Reading the interface of a minibinder for an HxlR-type protein

The target is an HTH hxlR-type domain-containing protein from Armatimonadota, possibly a single domain of it: MSENETTECGSKHLMKGVLLLQEKWVMLIVSQLLKGPCGFNELARKAEGVSATTLSQRLLLLEESGVVTKTIHSTMPPRTSYELTAVGQAIEPILKAIEHWSKEYLPEEKVCPLIDELKKEG

The starting binder is an 85-residue minibinder: PSPHERFIDLARRVAERAKDPEKRALLEKKIDYYEKNGVVDDEFFNIALDLILSQVEDEEEKREFVRELKRLYAEIIREAEARQQ

Predicted structure:
Amino acid sequence: MSENETTECGSKHLMKGVLLLQEKWVMLIVSQLLKGPCGFNELARKAEGVSATTLSQRLLLLEESGVVTKTIHSTMPPRTSYELTAVGQAIEPILKAIEHWSKEYLPEEKVCPLIDELKKEG
Amino acid sequence: PSPHERFIDLARRVAERAKDPEKRALLEKKIDYYEKNGVVDDEFFNIALDLILSQVEDEEEKREFVRELKRLYAEIIREAEARQQ
């Protein structure tokens, strides 16, 4: 097995994607931003249980990865807004594949407990 | 100094009290970003508040930081409202 080398078997390229997407809240943030630009407080409300520090860390990771962009608006109070880049938009087919797979193959009783676990914030 | 500058200075003092190096580094990065942009927004306020509550050990100091953070943010909002009218 190729450990440290890039291969088309998916080891290195797959792991790059997995390492980003496995971070708690990342896929949920991307899924919300696929619906349109969101402010920081709006994202916090939609990602129930996330702390401001954790949300900011995830958004910074996504910004540094080229997945999102940030805009500060001169409103009352001043607000941040986040939006997917073209790179971030390209994640959508992955999320759709996850949704299709879970709908077709995961038992209903397993889905509900998994969702409940995702709402917990450590 | 302006309310923005005072807010930034307060956030620096919070960062110096932070026990967790990763959280300190996050706050320091946000301080640099917002100082460069000359803005204090809802994200920055909430991050600073979260870190005061979680990282400042001394209860008296924690209460003083929270009070001052809220006072300064309210002042920043009032100034922004006056400019837009």

The site spans the target's helical residues F40, N41, A52, T53, S56, Q57, L60 and E64, strand residues K70, I72, R79, T80 and Y82, and nearby loops, including M76 to P78. The binder meets it with helices 2, 3 and 4 and the loop before helix 3. All structures and binding effects here are computed, not measured, and may be mistaken.

Every edit is in the binder, and each design is compared with the template, the best design so far.

Loop residue D41 rests against the target's P78. What happens with D41L, which trades its charge for a hydrophobic side chain?

Prediction: Computed binding goes down, and the binder has no reliable placement. The aspartate may help shape the turn into helix 3, a job leucine would do poorly.

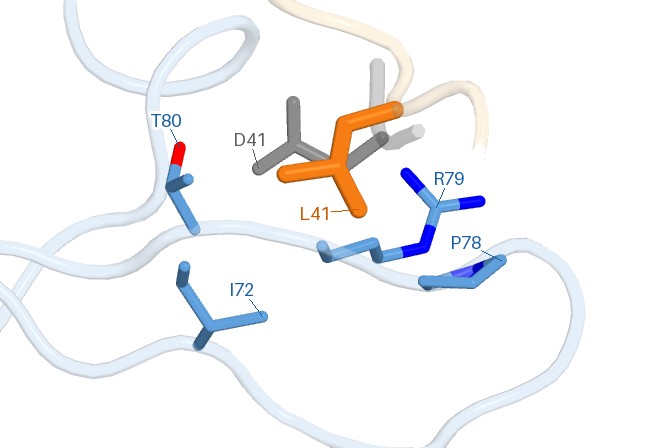
D41L beside target I72, P78, R79 and T80, with the old side chain gray, the new one orange and target residues blue. These views use one predicted model apiece and draw its polar contacts as dashes; only those that persist from model to model count as bonds in the text.

In helix 2, L26 lies against the target's T53 and Q57. How does an aromatic ring fare here, in L26F?

Prediction: The design is predicted to bind far better. F26 keeps those contacts and reaches target S56, so the broad ring probably covers this helix face more fully. Among shifts elsewhere, binder D41 gains a salt bridge to target K70. L26F enters the template.

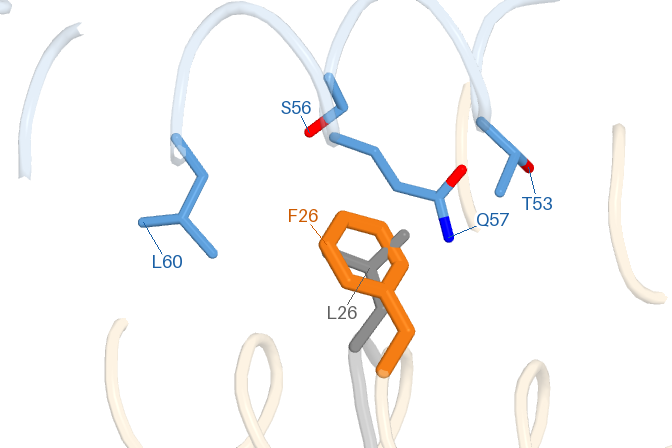
L26F with target T53, S56, Q57 and L60.

N46, in helix 3, hydrogen-bonds to the target's N41. What does N46H do?

Prediction: Predicted binding is essentially unchanged. The histidine only grazes target F40, N41 and A52, which suggests that the lost hydrogen bond contributes little. The template keeps N46.

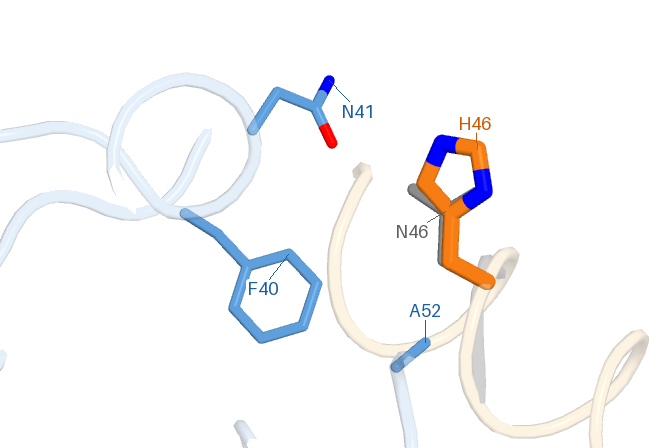
N46H with target F40, N41 and A52.

In helix 3, E43 hydrogen-bonds to target S56 and Y82 and pairs with K70, while D50 hydrogen-bonds to target T53. Y73, in helix 4, leans on target P77. What follows from E43Q, D50N and Y73K together?

Prediction: Computed binding falls sharply, and no dependable pose emerges. Amides resemble the acids in shape but lack their charge, which may weaken the polar contacts, though no single edit can be blamed.

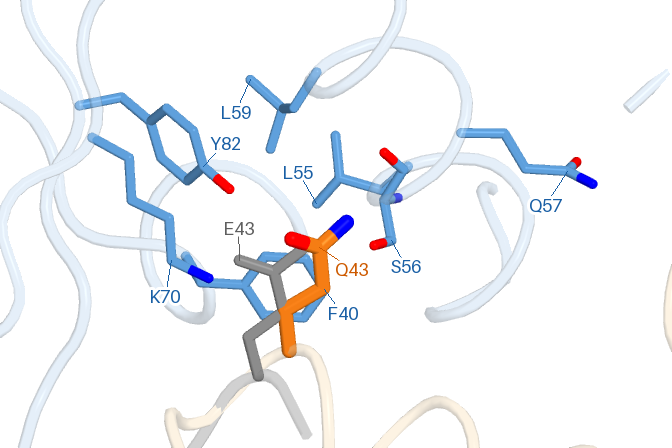
E43Q, laid onto the earlier design's pose, with target F40, L55, S56, Q57, L59, K70 and Y82.

N37, at the end of helix 2, makes no lasting contact with the target. What comes of N37K?

Prediction: Predicted binding is improved. K37 makes no lasting contact either, and binder D41 loses its bridge to target K70, so the contacts do not explain the gain. The edit is carried forward.

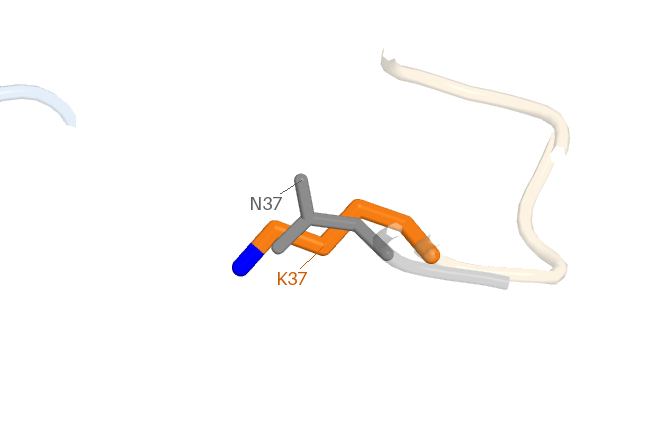
N37K, with no target residue close enough to draw.

D50 hydrogen-bonds to both the side chain and the backbone of target T53. How does D50V compare?

Prediction: This design is predicted to bind much worse. Valine still touches T53 but cannot accept hydrogen bonds, so the target's polar groups probably go without a partner.

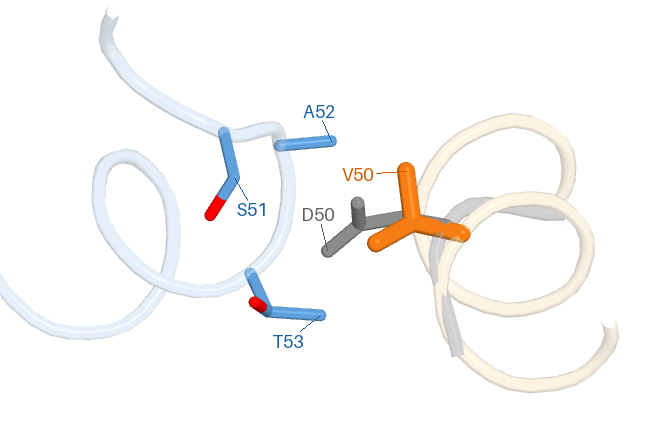
D50V with target S51, A52 and T53.

Loop residue V39 sits against the target's I72 and P78. What is the effect of the slightly larger side chain in V39I?

Prediction: Computed binding holds about level. Isoleucine touches the same residues, so either branched hydrophobe seems to suit this patch. V39 stays.

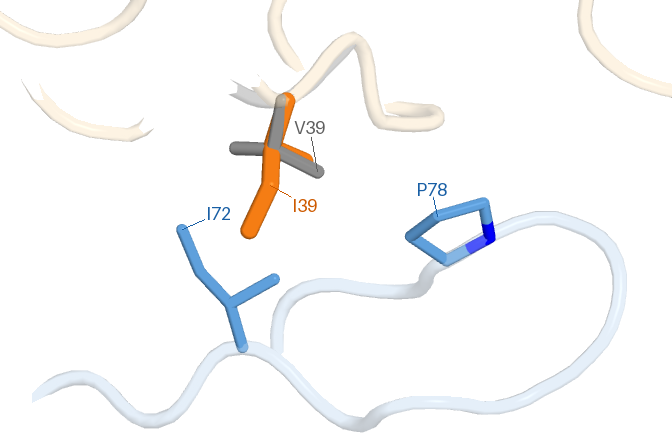
V39I with target I72 and P78.

The binder's L53, in helix 3, has no steady partner on the target. What does adding a charge with L53K do?

Prediction: There is no real change in predicted binding. The lysine finds no partner either, and the edit is not kept.

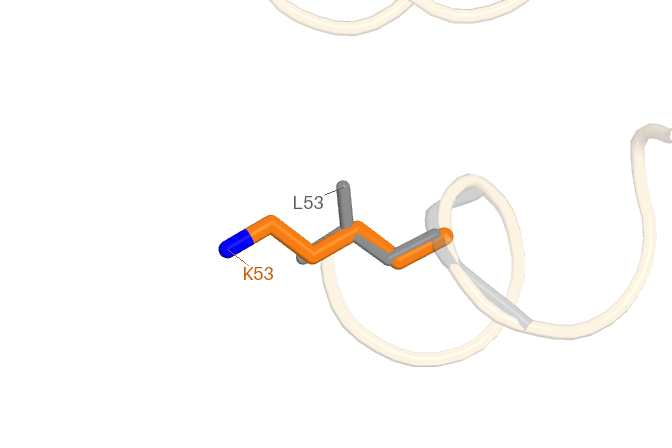
L53K, with no target residue near enough to show.

V40, in the loop, only brushes the target's P78. Where does V40R lead?

Prediction: Predicted binding is reduced. Arginine also just brushes P78, and binder D41 even regains its bridge to target K70. The contacts leave the loss unexplained, although the valine may support the loop's shape.

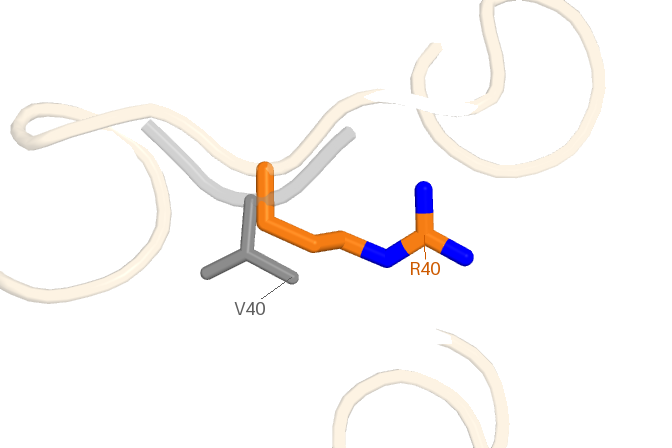
V40R, with no target residue close enough to draw.

E43 bonds with target S56, K70 and Y82, I47 in helix 3 touches target S56, and I77 in helix 4 touches target P77. What do E43R, I47V and I77L do in combination?

Prediction: Computed binding drops steeply, with no trustworthy pose. Placing a positive charge near target K70 is the likeliest cause, since the other edits are conservative, but this design cannot separate them.

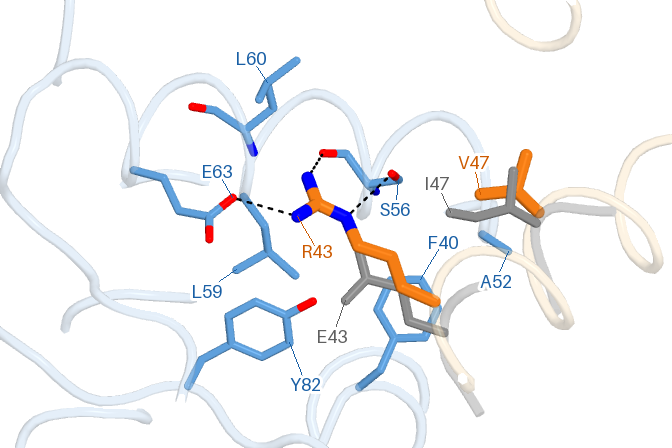
E43R and I47V with target F40, A52, S56, L59, L60, E63 and Y82.

Y73 lays its ring against the target's P77. What happens when Y73S removes that ring?

Prediction: The design is predicted to bind about as well as the template. Serine has no steady target contact, so the ring's contribution appears small. The template is left as it is.

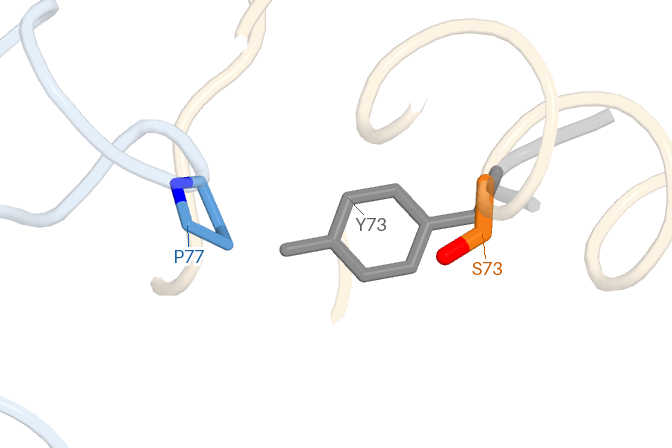
Y73S with target P77.

In helix 2, K29 touches target L60 and pairs with E64, while K30 hydrogen-bonds to target S56 but lies near the positive K70. I47 also touches S56. How do K29R, K30M and I47V fare together?

Prediction: Computed binding goes up. R29 keeps the lysine's contacts, M30 only skims S56, and V47 settles against target A52 and T53. Relief of the repulsion with K70 or a better fit at position 47 could be responsible, but neither is tested alone. All three edits join the template.

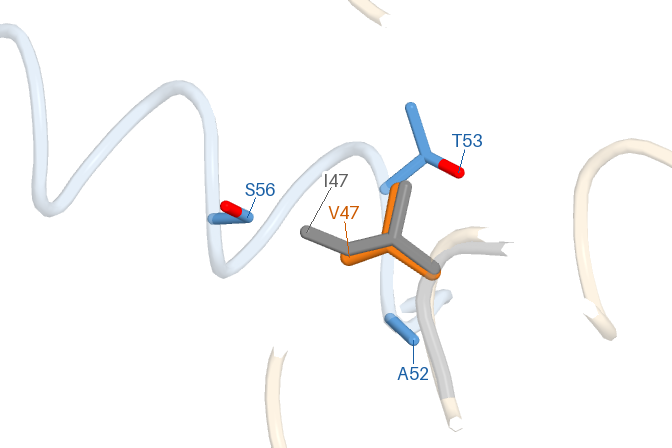
I47V with target A52, T53 and S56.

D50 still holds target T53 through hydrogen bonds. What does a large ring bearing a hydroxyl do there, in D50Y?

Prediction: It is predicted to bind worse. Tyrosine lies against target S51 and T53 without making the hydrogen bonds. As with valine, packing seems unable to replace them.

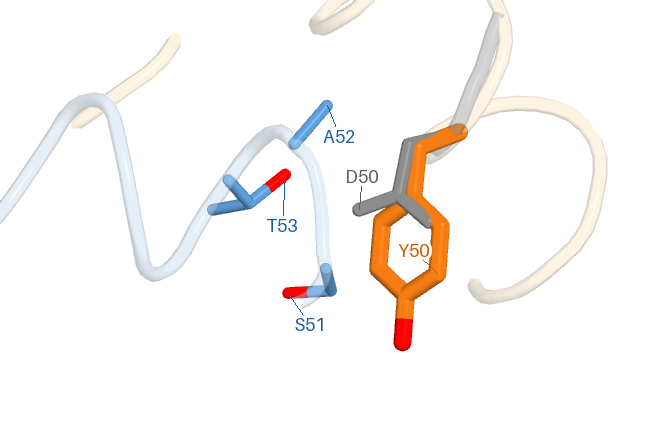
D50Y with target S51, A52 and T53.

V39 touches target I72 and P78. D41 now touches those and R79, and hydrogen-bonds to T80, while V47 meets target A52 and T53. What results from V39M, D41Y and V47W?

Prediction: Predicted binding is greatly reduced, and the binder's position becomes uncertain. All three side chains grow, so crowding is plausible, though the individual effects are unknown.

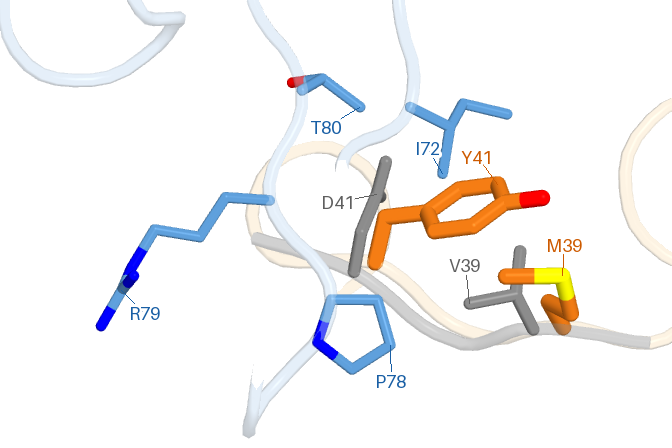
D41Y and V39M with target I72, P78, R79 and T80.

F26 covers target T53, S56, Q57 and L60, N46 hydrogen-bonds to target N41, and V47 meets target A52 and T53. What about F26P, N46Y and V47I?

Prediction: Computed binding goes down a long way. P26 only grazes Q57, Y46 rests on N41, and I47 touches A52 and S56. Proline removes the ring and tends to disrupt helices, making it the leading suspect among edits that are not tested separately.

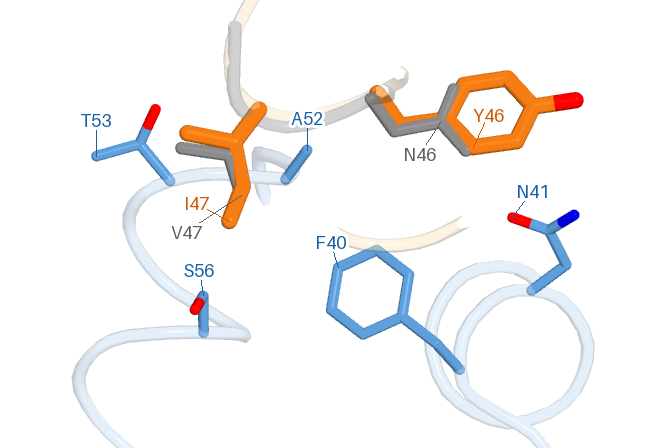
V47I and N46Y with target F40, N41, A52, T53 and S56.

K23, in helix 2, touches target T53, R29 pairs with target E64, and E43 bonds with target S56, K70 and Y82. What is the outcome of K23E, R29E and E43G?

Prediction: The design is predicted to bind far worse. E23 hardly reaches T53, E29 faces the like charge of E64, and G43 retains only a faint contact with target F40. Repulsion and the lost bonds may both contribute.

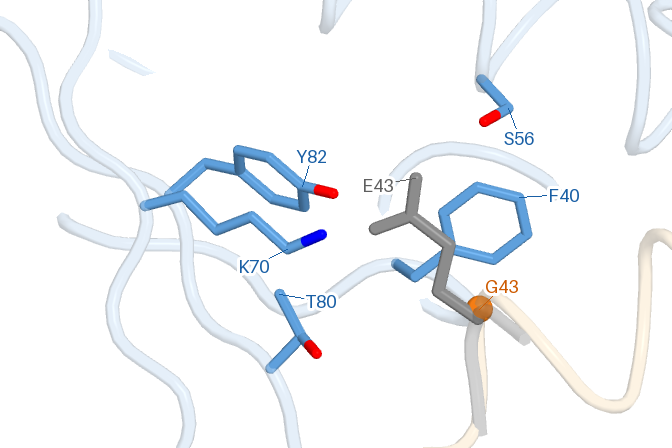
E43G with target F40, S56, K70, T80 and Y82.

Y33, in helix 2, lies against the target's K70 and I72. What happens when Y33F removes its hydroxyl?

Prediction: Predicted binding stays much the same. Phenylalanine keeps both contacts, suggesting that the ring provides them without help from the hydroxyl. Y33 remains.

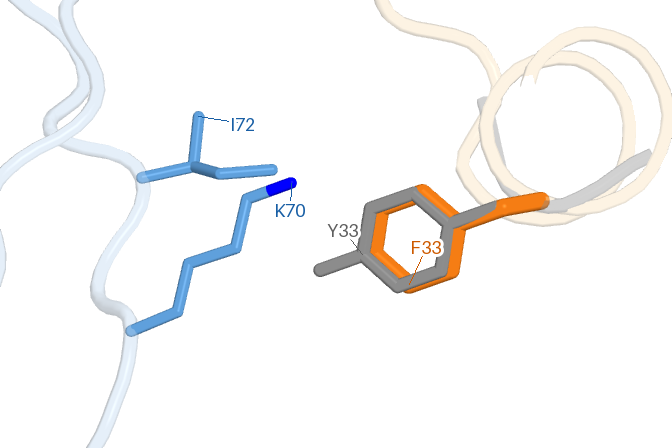
Y33F with target K70 and I72.

R29 touches target L60 and forms a salt bridge with E64. What does trimming it with R29A do?

Prediction: Computed binding scarcely moves, even though alanine loses both contacts. This salt bridge lies at the edge of the site, where water may compete with it. The template keeps R29.

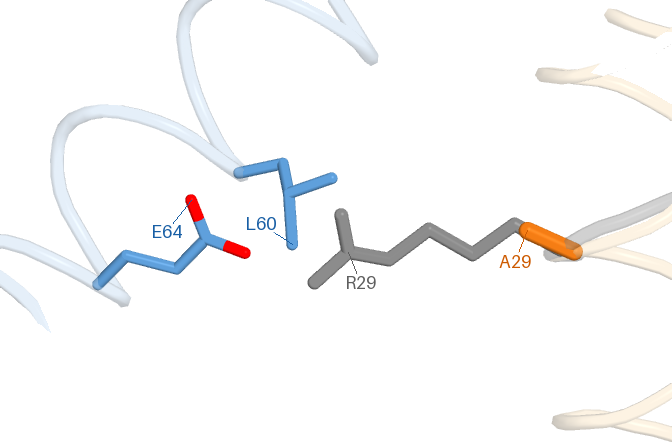
R29A with target L60 and E64.

E43 lies against target F40 and T80, hydrogen-bonds to S56 and Y82, and pairs with K70. How does E43M, similar in length but nonpolar, compare?

Prediction: Predicted binding is sharply reduced. Methionine touches F40 and S56 but forms neither the hydrogen bonds nor the salt bridge. This single edit points to the carboxylate as the important feature, which fits the large losses in the combined designs carrying glutamine, arginine or glycine here.

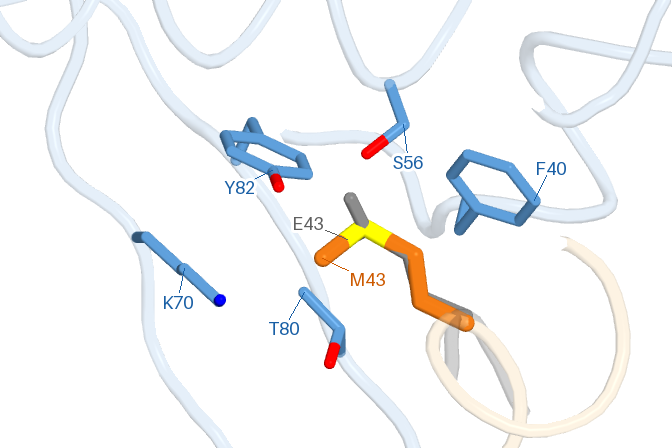
E43M with target F40, S56, K70, T80 and Y82.

The best design overall carries L26F, K29R, K30M, N37K and I47V. It is predicted to bind far better than the starting binder, and its interface is modelled with confidence.

Its sequence is: PSPHERFIDLARRVAERAKDPEKRAFLERMIDYYEKKGVVDDEFFNVALDLILSQVEDEEEKREFVRELKRLYAEIIREAEARQQ

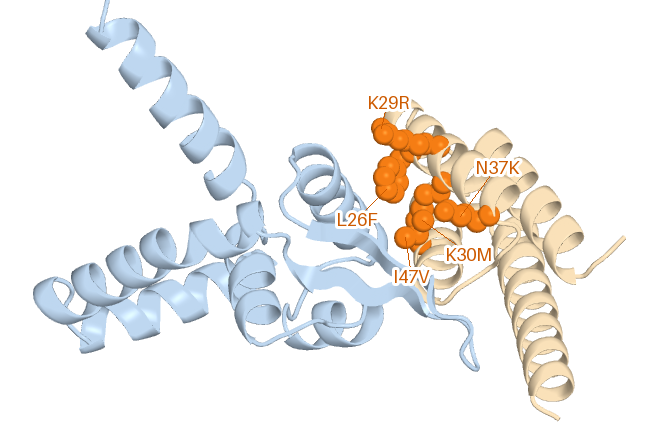
The final complex, with the target pale blue, the binder pale orange and side chains that differ from the start shown as orange spheres.

The predictions favor a binder with two acidic anchors: glutamate at 43 for the target's S56, K70 and Y82, and aspartate at 50 for the target's T53. They also favor phenylalanine at 26, spread across the target helix from T53 to L60. The loop does best with V40 and D41 retained, next to a branched hydrophobe at 39, while either tyrosine or phenylalanine serves at 33. Lysine at 37 is preferred for unclear reasons, and methionine at 30 and valine at 47 are supported only as part of a group.

Binder positions 29, 46, 53 and 73 tolerate the single edits tried. The predictions argue against replacing the acids at 41, 43 or 50 with hydrophobic side chains and, less conclusively, against proline at 26, a positive charge at 43, or added bulk at 39, 41 and 47 together.